The target is V-type proton ATPase subunit E from Hathewaya.

Target sequence: MSNLENLTSKILEDSKVKAEEILQKAKEEADKILKQKSDSAEAVKKSFIDKAMAEAESKKARIISNAELKGRNIKLKAKQQVIADVYSKAVEELGNMSAEEFKAYLKNNVESLKLSGGEEIILSEKFKSVIDDNMINELKLVRSNDNREIPEGFIIVCKGIEYNFTFEALVASMKKELEHEVASMLFQ

Starting minibinder: MREERRELAERLREELERRGVEDPDELAALFFIYMALATRMFGDGEEVERMAERRFRSLLEEA

Co-folded model of the target and the binder:
Amino acid sequence: MSNLENLTSKILEDSKVKAEEILQKAKEEADKILKQKSDSAEAVKKSFIDKAMAEAESKKARIISNAELKGRNIKLKAKQQVIADVYSKAVEELGNMSAEEFKAYLKNNVESLKLSGGEEIILSEKFKSVIDDNMINELKLVRSNDNREIPEGFIIVCKGIEYNFTFEALVASMKKELEHEVASMLFQ
Amino acid sequence: MREERRELAERLREELERRGVEDPDELAALFFIYMALATRMFGDGEEVERMAERRFRSLLEEA
């Protein structure tokens, strides 16, 4: 074997070792890239799922909150209607008072005004026949020429000022005072 | 007095409930309002007491 053949064989072996090293480094770099891409894809997937779950939970919370608000508003509206019906029935019952009770109501309120005399009275239709001219004269009033229909009760007109003694006005004036106890009786 | 009105309305509610009336709370509230209005119209006294007793009895008989 010549010295040239030994040198040639060594060069070929060294080249083979380098080629194997290049392939091994290329494989390691490829594996590293695959792992980086796999980790990145998994992170994106997790981020997308987490965001979707957060959005779903937020939407669920809003739907529940809106349903609760609607439920409270429906109950409140129903309670307000029951209260209004009870007050309406109370006004109706005052309209059924006796003639003697109405005369006392009229007398007490007219006298409390301390009028000079000659003031006009407007009576609701039901009570026009209950109060005769003798009583009107005794109270120093005159029947108004204003034939408008008013709620049950009466109105006194003094120098362009109307003193409203209708039952509807009386109830309205007392609603704030009574409101808490009426609600308590009905709903607690 | 407001306390007396509430107490009498509660007595009415209990008696209506005992008789099986459908709306005892509504009728008691109506009676409470009626007494408050009558007191405003006539003041505390025998007139209001008579009106209250008459209405109390009437509500029970209607039941």
């Amino acid at each position: 074997m010549s010295n040239l053949e030994n040198l040639t064989s060594k060069i070929l072996e060294d080249s083979k070792v380098k080629a194997e090293e290049i392939l091994q480094k290329a494989k390691e770099e490829a594996d590293k890239i695959l792992k980086q891409k796999s980790d990145s894809a998994e992170a994106v997937k997790k981020s997308f799922i987490d965001k979707a779950m957060a959005e779903a939970e937020s939407k669920k919370a809003r739907i529940i909150s809106n349903a609760e608000l609607k439920g409270r508003n429906i109950k409140l509206k129903a309670k307000q209607q029951v209260i209004a019906d009870v007050y309406s029935k109370a006004v109706e019952e005052l309209g059924n008072m006796s003639a003697e009770e109405f005369k006392a109501y009229l007398k007490n309120n007219v006298e409390s005004l301390k009028l000079s005399g000659g003031e006009e009275i407007i009576l609701s239709e039901k009570f026009k026949s209950v109060i005769d001219d003798n009583m009107i004269n005794e109270l120093k009033l005159v029947r108004s020429n204003d034939n408008r229909e008013i709620p049950e009760g009466f109105i006194i007109v003094c120098k362009g000022i109307e003193y409203n003694f209708t039952f509807e006005a009386l109830v309205a004036s007392m609603k704030k005072e009574l409101e808490h106890e009426v609600a308590s009786m009905l709903f607690q | 007095m407001r306390e007396e009105r509430r107490e009498l309305a509660e007595r009415l509610r209990e008696e209506l409930e005992r008789r099986g009336v459908e709306d005892p709370d509504e009728l008691a509230a109506l009676f409470f309002i009626y007494m408050a209005l009558a007191t405003r119209m006539f003041g505390d006294g025998e007139e209001v007491e008579r009106m209250a007793e008459r209405r109390f009895r009437s509500l029970l008989e209607e039941a």

All structures and effects described here are model predictions, and none has been tested experimentally.

The first trial introduced Arg2Ala + Ala36Gly, and the complex was predicted to form less readily. Binder position 2 had no steady contact either way. In helix 2, Ala36 had packed against target Leu178, whereas glycine only grazed target Met174. Losing a methyl group, and with it some helix stability, probably hurt. The starting design remained the parent, the best design so far.

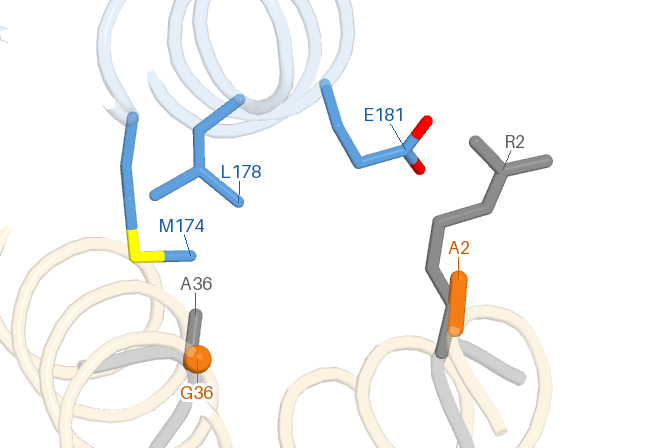
Ala36Gly and Arg2Ala near target Met174, Leu178 and Glu181, with old side chains gray, new ones orange and target residues blue. Here and below, any dashes link polar atoms that lie close in one sampled model; only those that persist from model to model count as bonds in the text.

Arg6Tyr + Glu26Gln had little predicted effect on binding and was not kept. In helix 1, tyrosine preserved the arginine's hydrogen bond to target Ser184 and its packing on Met185, adding Glu181. Binder Gln26 reached beyond target Val86 to Val82 and Leu186, but the broader contact brought no evident benefit.

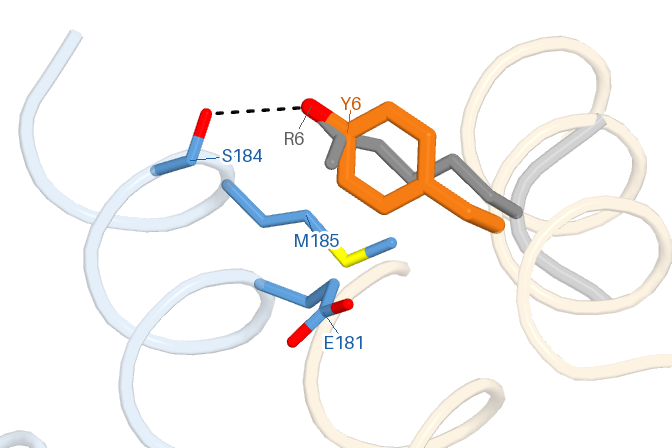
Arg6Tyr beside target Glu181, Ser184 and Met185.

The predicted effect of Glu47Arg + Ser58Arg, both in helix 3, was an improvement, and this variant became the parent. Binder Glu47 had lain at the fringe of target Glu101, a like charge, whereas arginine formed a salt bridge with target Glu100. Position 58 made no steady contact before or after, so the charge reversal facing this acidic patch was the likelier cause.

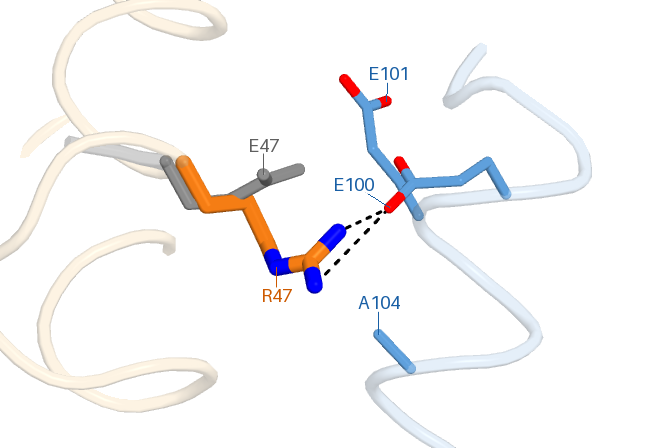
Glu47Arg near target Glu100, Glu101 and Ala104.

For Ala36Phe + Arg55Lys, binding was expected to be weaker than the parent's, and the pair was dropped. Lysine retained the salt bridge to target Glu93. Phenylalanine added target Met174 and Glu177 to the Leu178 contact, but binder Tyr34 lost target Leu94 and binder Met41 lost target Phe167. The large ring may have disturbed the seating of helix 2.

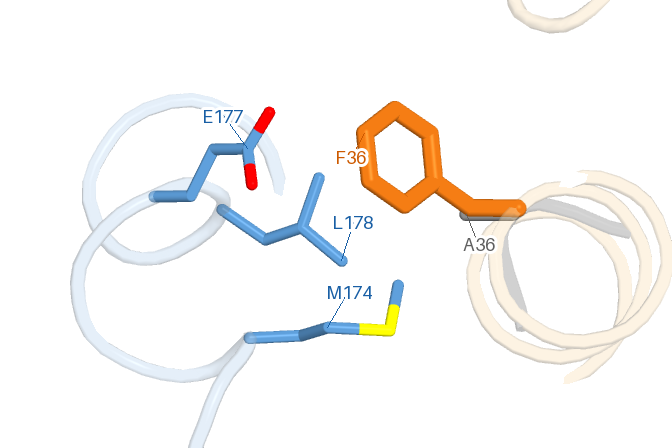
Ala36Phe against target Met174, Glu177 and Leu178.

The computed verdict on Leu37Phe + Phe42Leu was reduced binding, so the parent stood. Binder Phe37 kept the leucine's contacts with target Leu94, Leu170, Val171 and Met174 and added Tyr87 and Ala90. Binder Leu42 stayed on target Ala104 and Tyr105 but left Glu101, and the Arg47 salt bridge disappeared. Crowding at 37 or thinner packing at 42 could have been responsible.

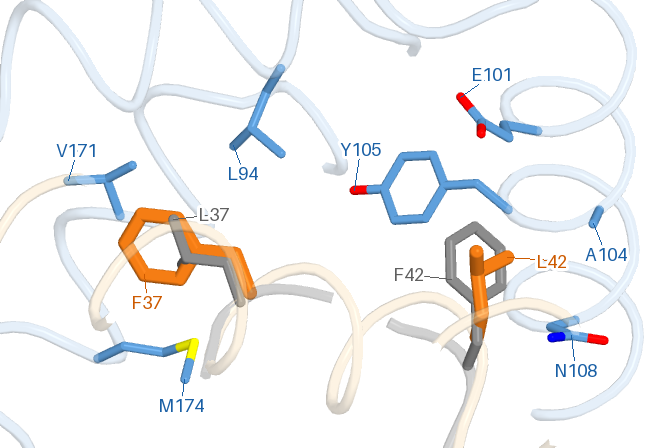
Leu37Phe and Phe42Leu among target Leu94, Glu101, Ala104, Tyr105, Asn108, Val171 and Met174.

With Ile33Asp + Arg47Lys, the complex was predicted to form far less readily, and both substitutions were discarded. The binder could not be placed reliably, leaving the new contacts unknown. Its Ile33 had nestled among target Tyr87, Ala90 and Val182. Burying a carboxylate in such nonpolar surroundings was probably costlier than exchanging one positive side chain for another at 47.

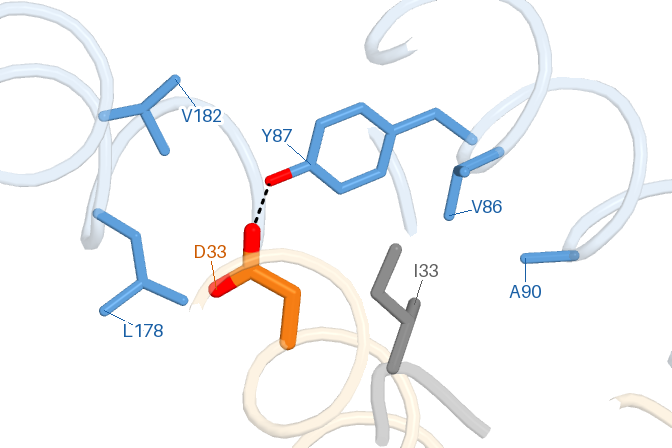
Ile33Asp near target Val86, Tyr87, Ala90, Leu178 and Val182.

Met41Phe + Met51Tyr severely impaired predicted binding and was rejected. Binder Met41 had occupied a pocket lined by target Leu94, Met97, Tyr105, Phe167 and Leu170. Phenylalanine lost Phe167, and neighboring packing shifted, suggesting that a rigid ring fitted less well than a flexible chain. Binder Tyr51 also scarcely reached target Glu101, against which methionine had rested.

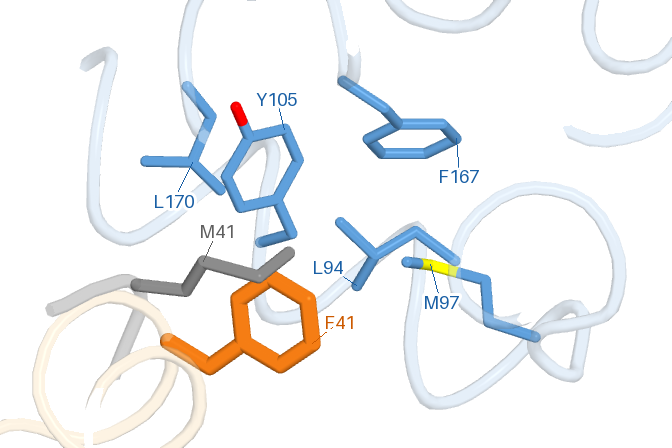
Met41Phe among target Leu94, Met97, Tyr105, Phe167 and Leu170.

The modelled effect of Ala28His + Met41Gln on binding was a reduction, leaving the parent in place. Histidine in helix 2 made fuller contact with target Met185 than alanine had. Glutamine hydrogen-bonded to target Asn109 but gave up Leu94, Met97 and Phe167. A polar amide seemed a poor replacement for methionine in this hydrophobic pocket.

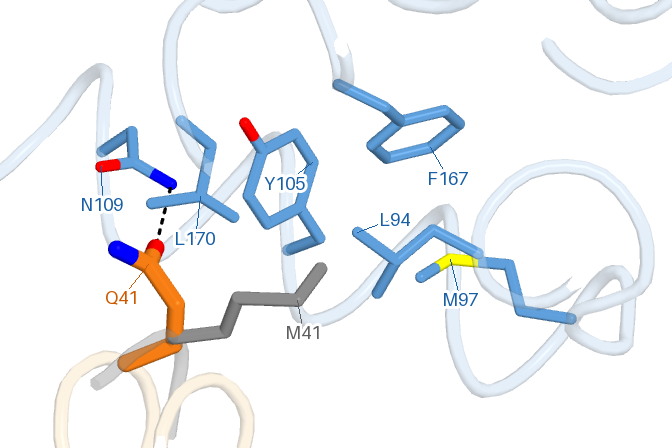
Met41Gln with target Leu94, Met97, Tyr105, Asn109, Phe167 and Leu170.

For Arg6His + Met41Val, binding was expected to be much weaker, and neither substitution was retained. Histidine lost the arginine's polar links to target Glu181 and Ser184. Valine gained a backbone hydrogen bond to target Asn108 but packed only on Tyr105. It was apparently too short to fill the pocket, so hydrophobicity alone seemed insufficient.

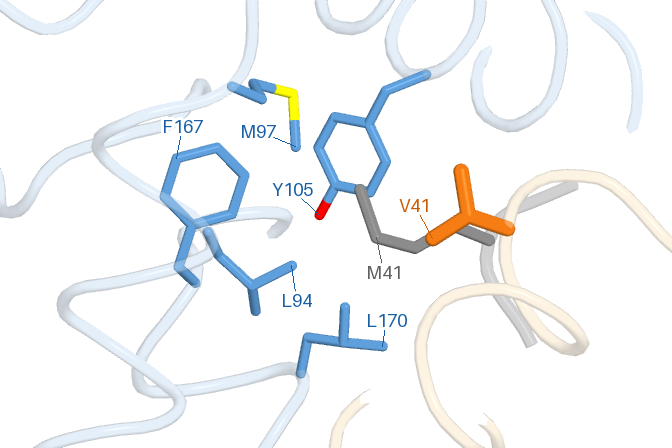
Met41Val near target Leu94, Met97, Tyr105, Phe167 and Leu170.

The predicted verdict on Leu30Met + Ala36Val was improved binding, making this the new parent. Both sat in helix 2. Methionine extended the packing on target Lys89 and Ala90 to Glu93, while valine spanned target Leu178 and Met174. Binder Arg2 also gained a salt bridge to target Glu177. Either substitution could have helped, though the glycine and phenylalanine trials suggested that position 36 suited a modest nonpolar side chain.

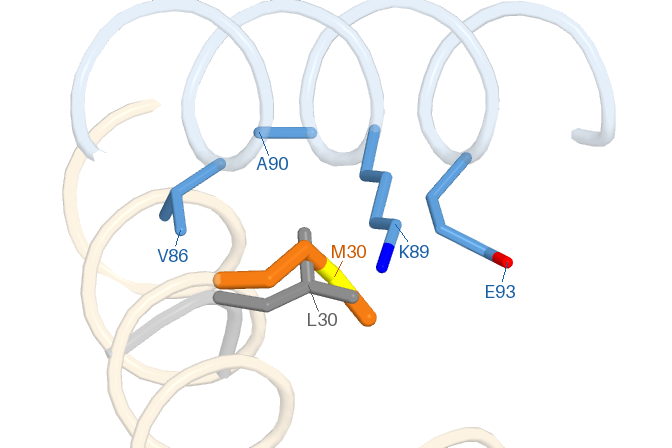
Leu30Met beside target Val86, Lys89, Ala90 and Glu93.

With Arg6Leu + Arg40Val, the complex was predicted to form about as readily, and the parent was unchanged. Salt bridges from binder position 6 to target Glu181 and from 40 to target Glu177 vanished. Leucine merely brushed target Glu181 and Met185, while valine stayed on Met174. The bridges may have been worth little because water competes for exposed charges.

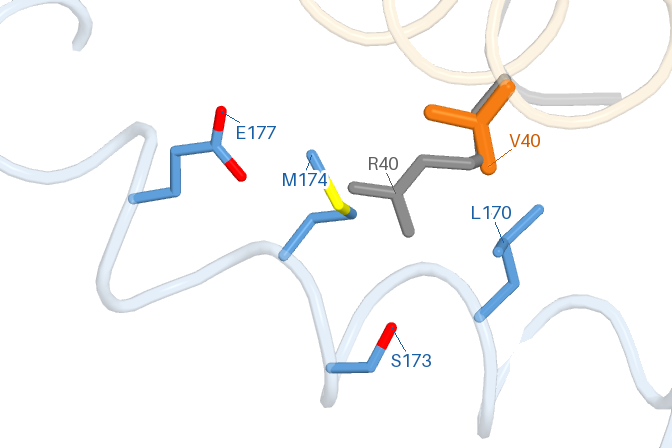
Arg40Val near target Leu170, Ser173, Met174 and Glu177.

Arg2Asn + Met51Asn greatly impaired modelled binding and was set aside. Neither asparagine held a steady contact, whereas binder Arg2 had paired with target Glu177 and Glu181, and binder Met51 had packed on target Glu101. Helix 3 also lost the salt bridges from Arg47 and Arg54 to target Glu100 and Glu101, a wider loosening that may explain the large decline.

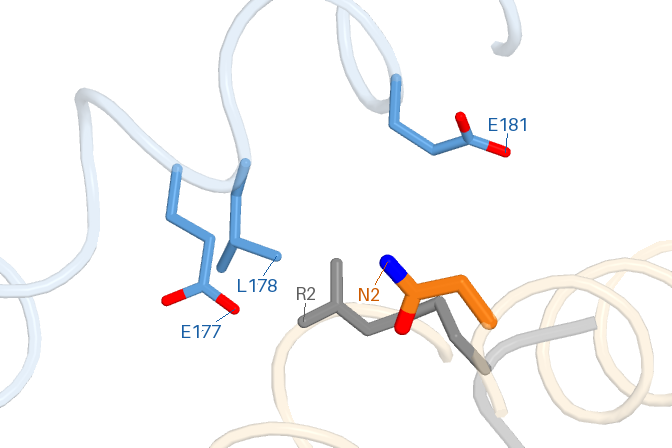
Arg2Asn near target Glu177, Leu178 and Glu181.

The predicted effect of Leu37Ala + Arg55Leu was an improvement, and the pair was carried forward. Alanine kept target Leu94 and Met174 but relinquished Leu170 and Val171. Leucine packed on target Glu93 without the former salt bridge. These losses did not explain the gain. However, binder Arg2, Arg40 and Arg47 acquired packing on target Leu178, Leu170 and Glu101, respectively, so less bulk at 37 may have let the helices settle closer.

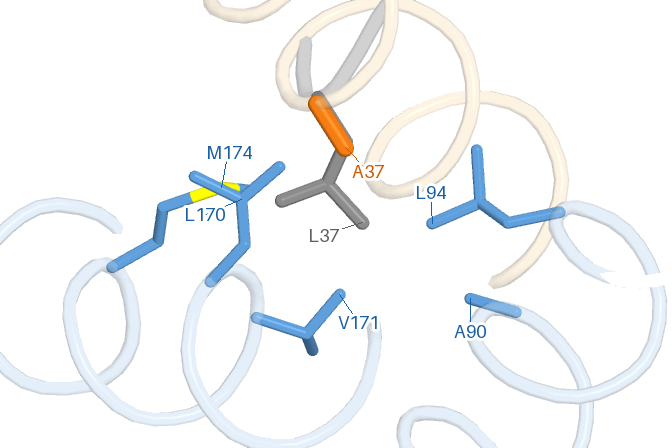
Leu37Ala among target Ala90, Leu94, Leu170, Val171 and Met174.

For Arg6Ile + Arg40Met, binding was expected to be on par with the parent's, so the parent stayed. Isoleucine kept target Met185 without the Ser184 hydrogen bond, and methionine kept target Leu170 and Met174 without the Glu177 salt bridge. Again, the charged tips of these arginines appeared dispensable.

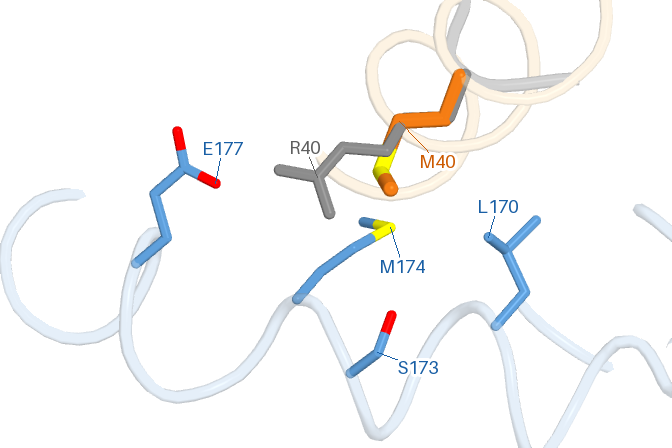
Arg40Met beside target Leu170, Ser173, Met174 and Glu177.

The computed verdict on Arg2Ile + Glu53Asp was essentially unchanged binding, and the pair was not adopted. Binder position 53 remained without steady contact. Isoleucine only skimmed target Glu177, Leu178 and Glu181, losing the arginine's salt bridges. That tolerance suggested that Met51Asn had caused much of the earlier decline with Arg2Asn.

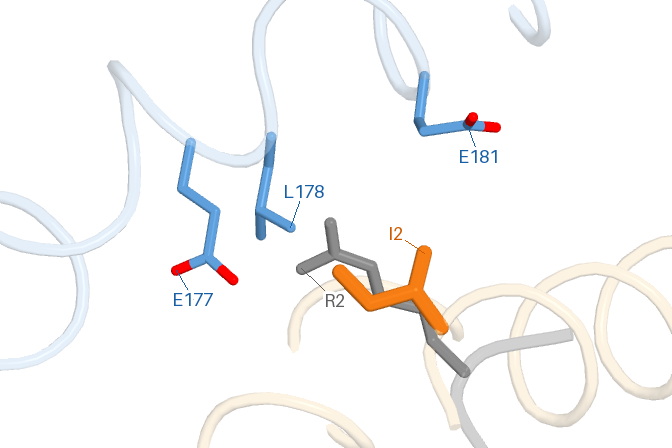
Arg2Ile near target Glu177, Leu178 and Glu181.

With Phe31Tyr + Met51Arg, the complex was predicted to form less readily, and the variant was dropped. Binder position 31 had no steady contact in either form. Arg51 gained packing on target Met97 and a salt bridge to Glu101, but binder Arg47 lost both Glu100 and Glu101. The neighboring arginines may have competed for one acidic patch.

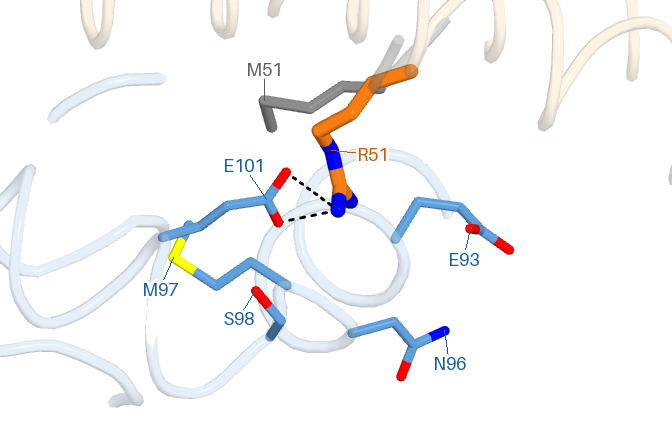
Met51Arg near target Glu93, Asn96, Met97, Ser98 and Glu101.

Arg6Met + Met51Arg impaired predicted binding and was not kept. Methionine traded the hydrogen bond to target Ser184 for packing on Glu181, retaining Met185. Binder Arg51 again paired with target Glu101 while Arg47 lost its contacts. Since position 6 had tolerated other nonpolar residues, the recurring Met51Arg was the likelier cause.

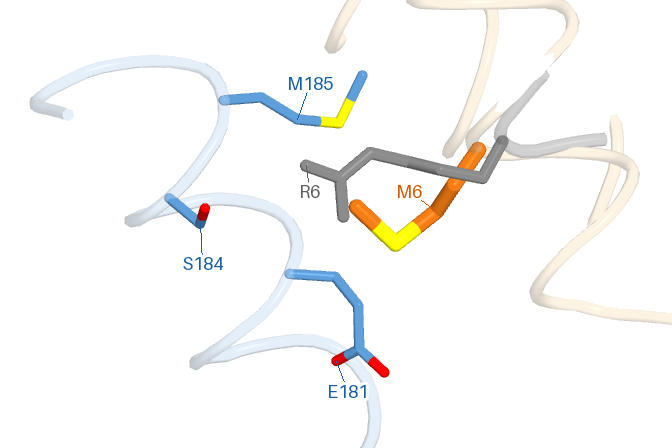
Arg6Met beside target Glu181, Ser184 and Met185.

The best design overall carried Leu30Met + Ala36Val + Leu37Ala + Glu47Arg + Arg55Leu + Ser58Arg. It was predicted to bind far better than the starting design, with a confidently modelled interface in which binder Arg58 now formed a salt bridge to target Glu93.

Final sequence: MREERRELAERLREELERRGVEDPDELAAMFFIYMVAATRMFGDGERVERMAERLFRRLLEEA

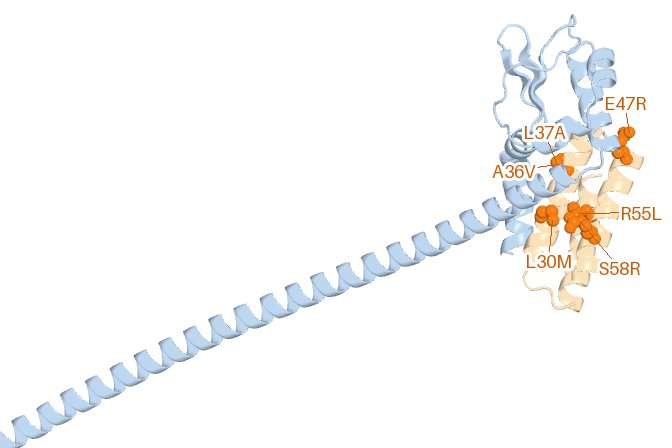
The final complex, with the target pale blue, the binder pale orange and side chains that differ from the start as orange spheres.

Because substitutions came in pairs, preferences at single positions remained inferences. The predictions favored a largely hydrophobic binder helix 2, with Ile33 against target Tyr87, Ala90 and Val182, and a long, flexible Met41 in the pocket around target Leu94, Tyr105 and Phe167. They also favored methionine at binder position 30, compact valine and alanine at 36 and 37, and retention of Phe42. In helix 3, they favored Arg47 facing target Glu100, Met51 against Glu101, and Leu55 with Arg58 near Glu93. Binder positions 2, 6 and 40 tolerated sizable nonpolar replacements. The predictions argued against charge at 33, glycine at 36, rings at 36 or 37, short, polar or aromatic residues at 41, and tyrosine, asparagine or arginine at 51.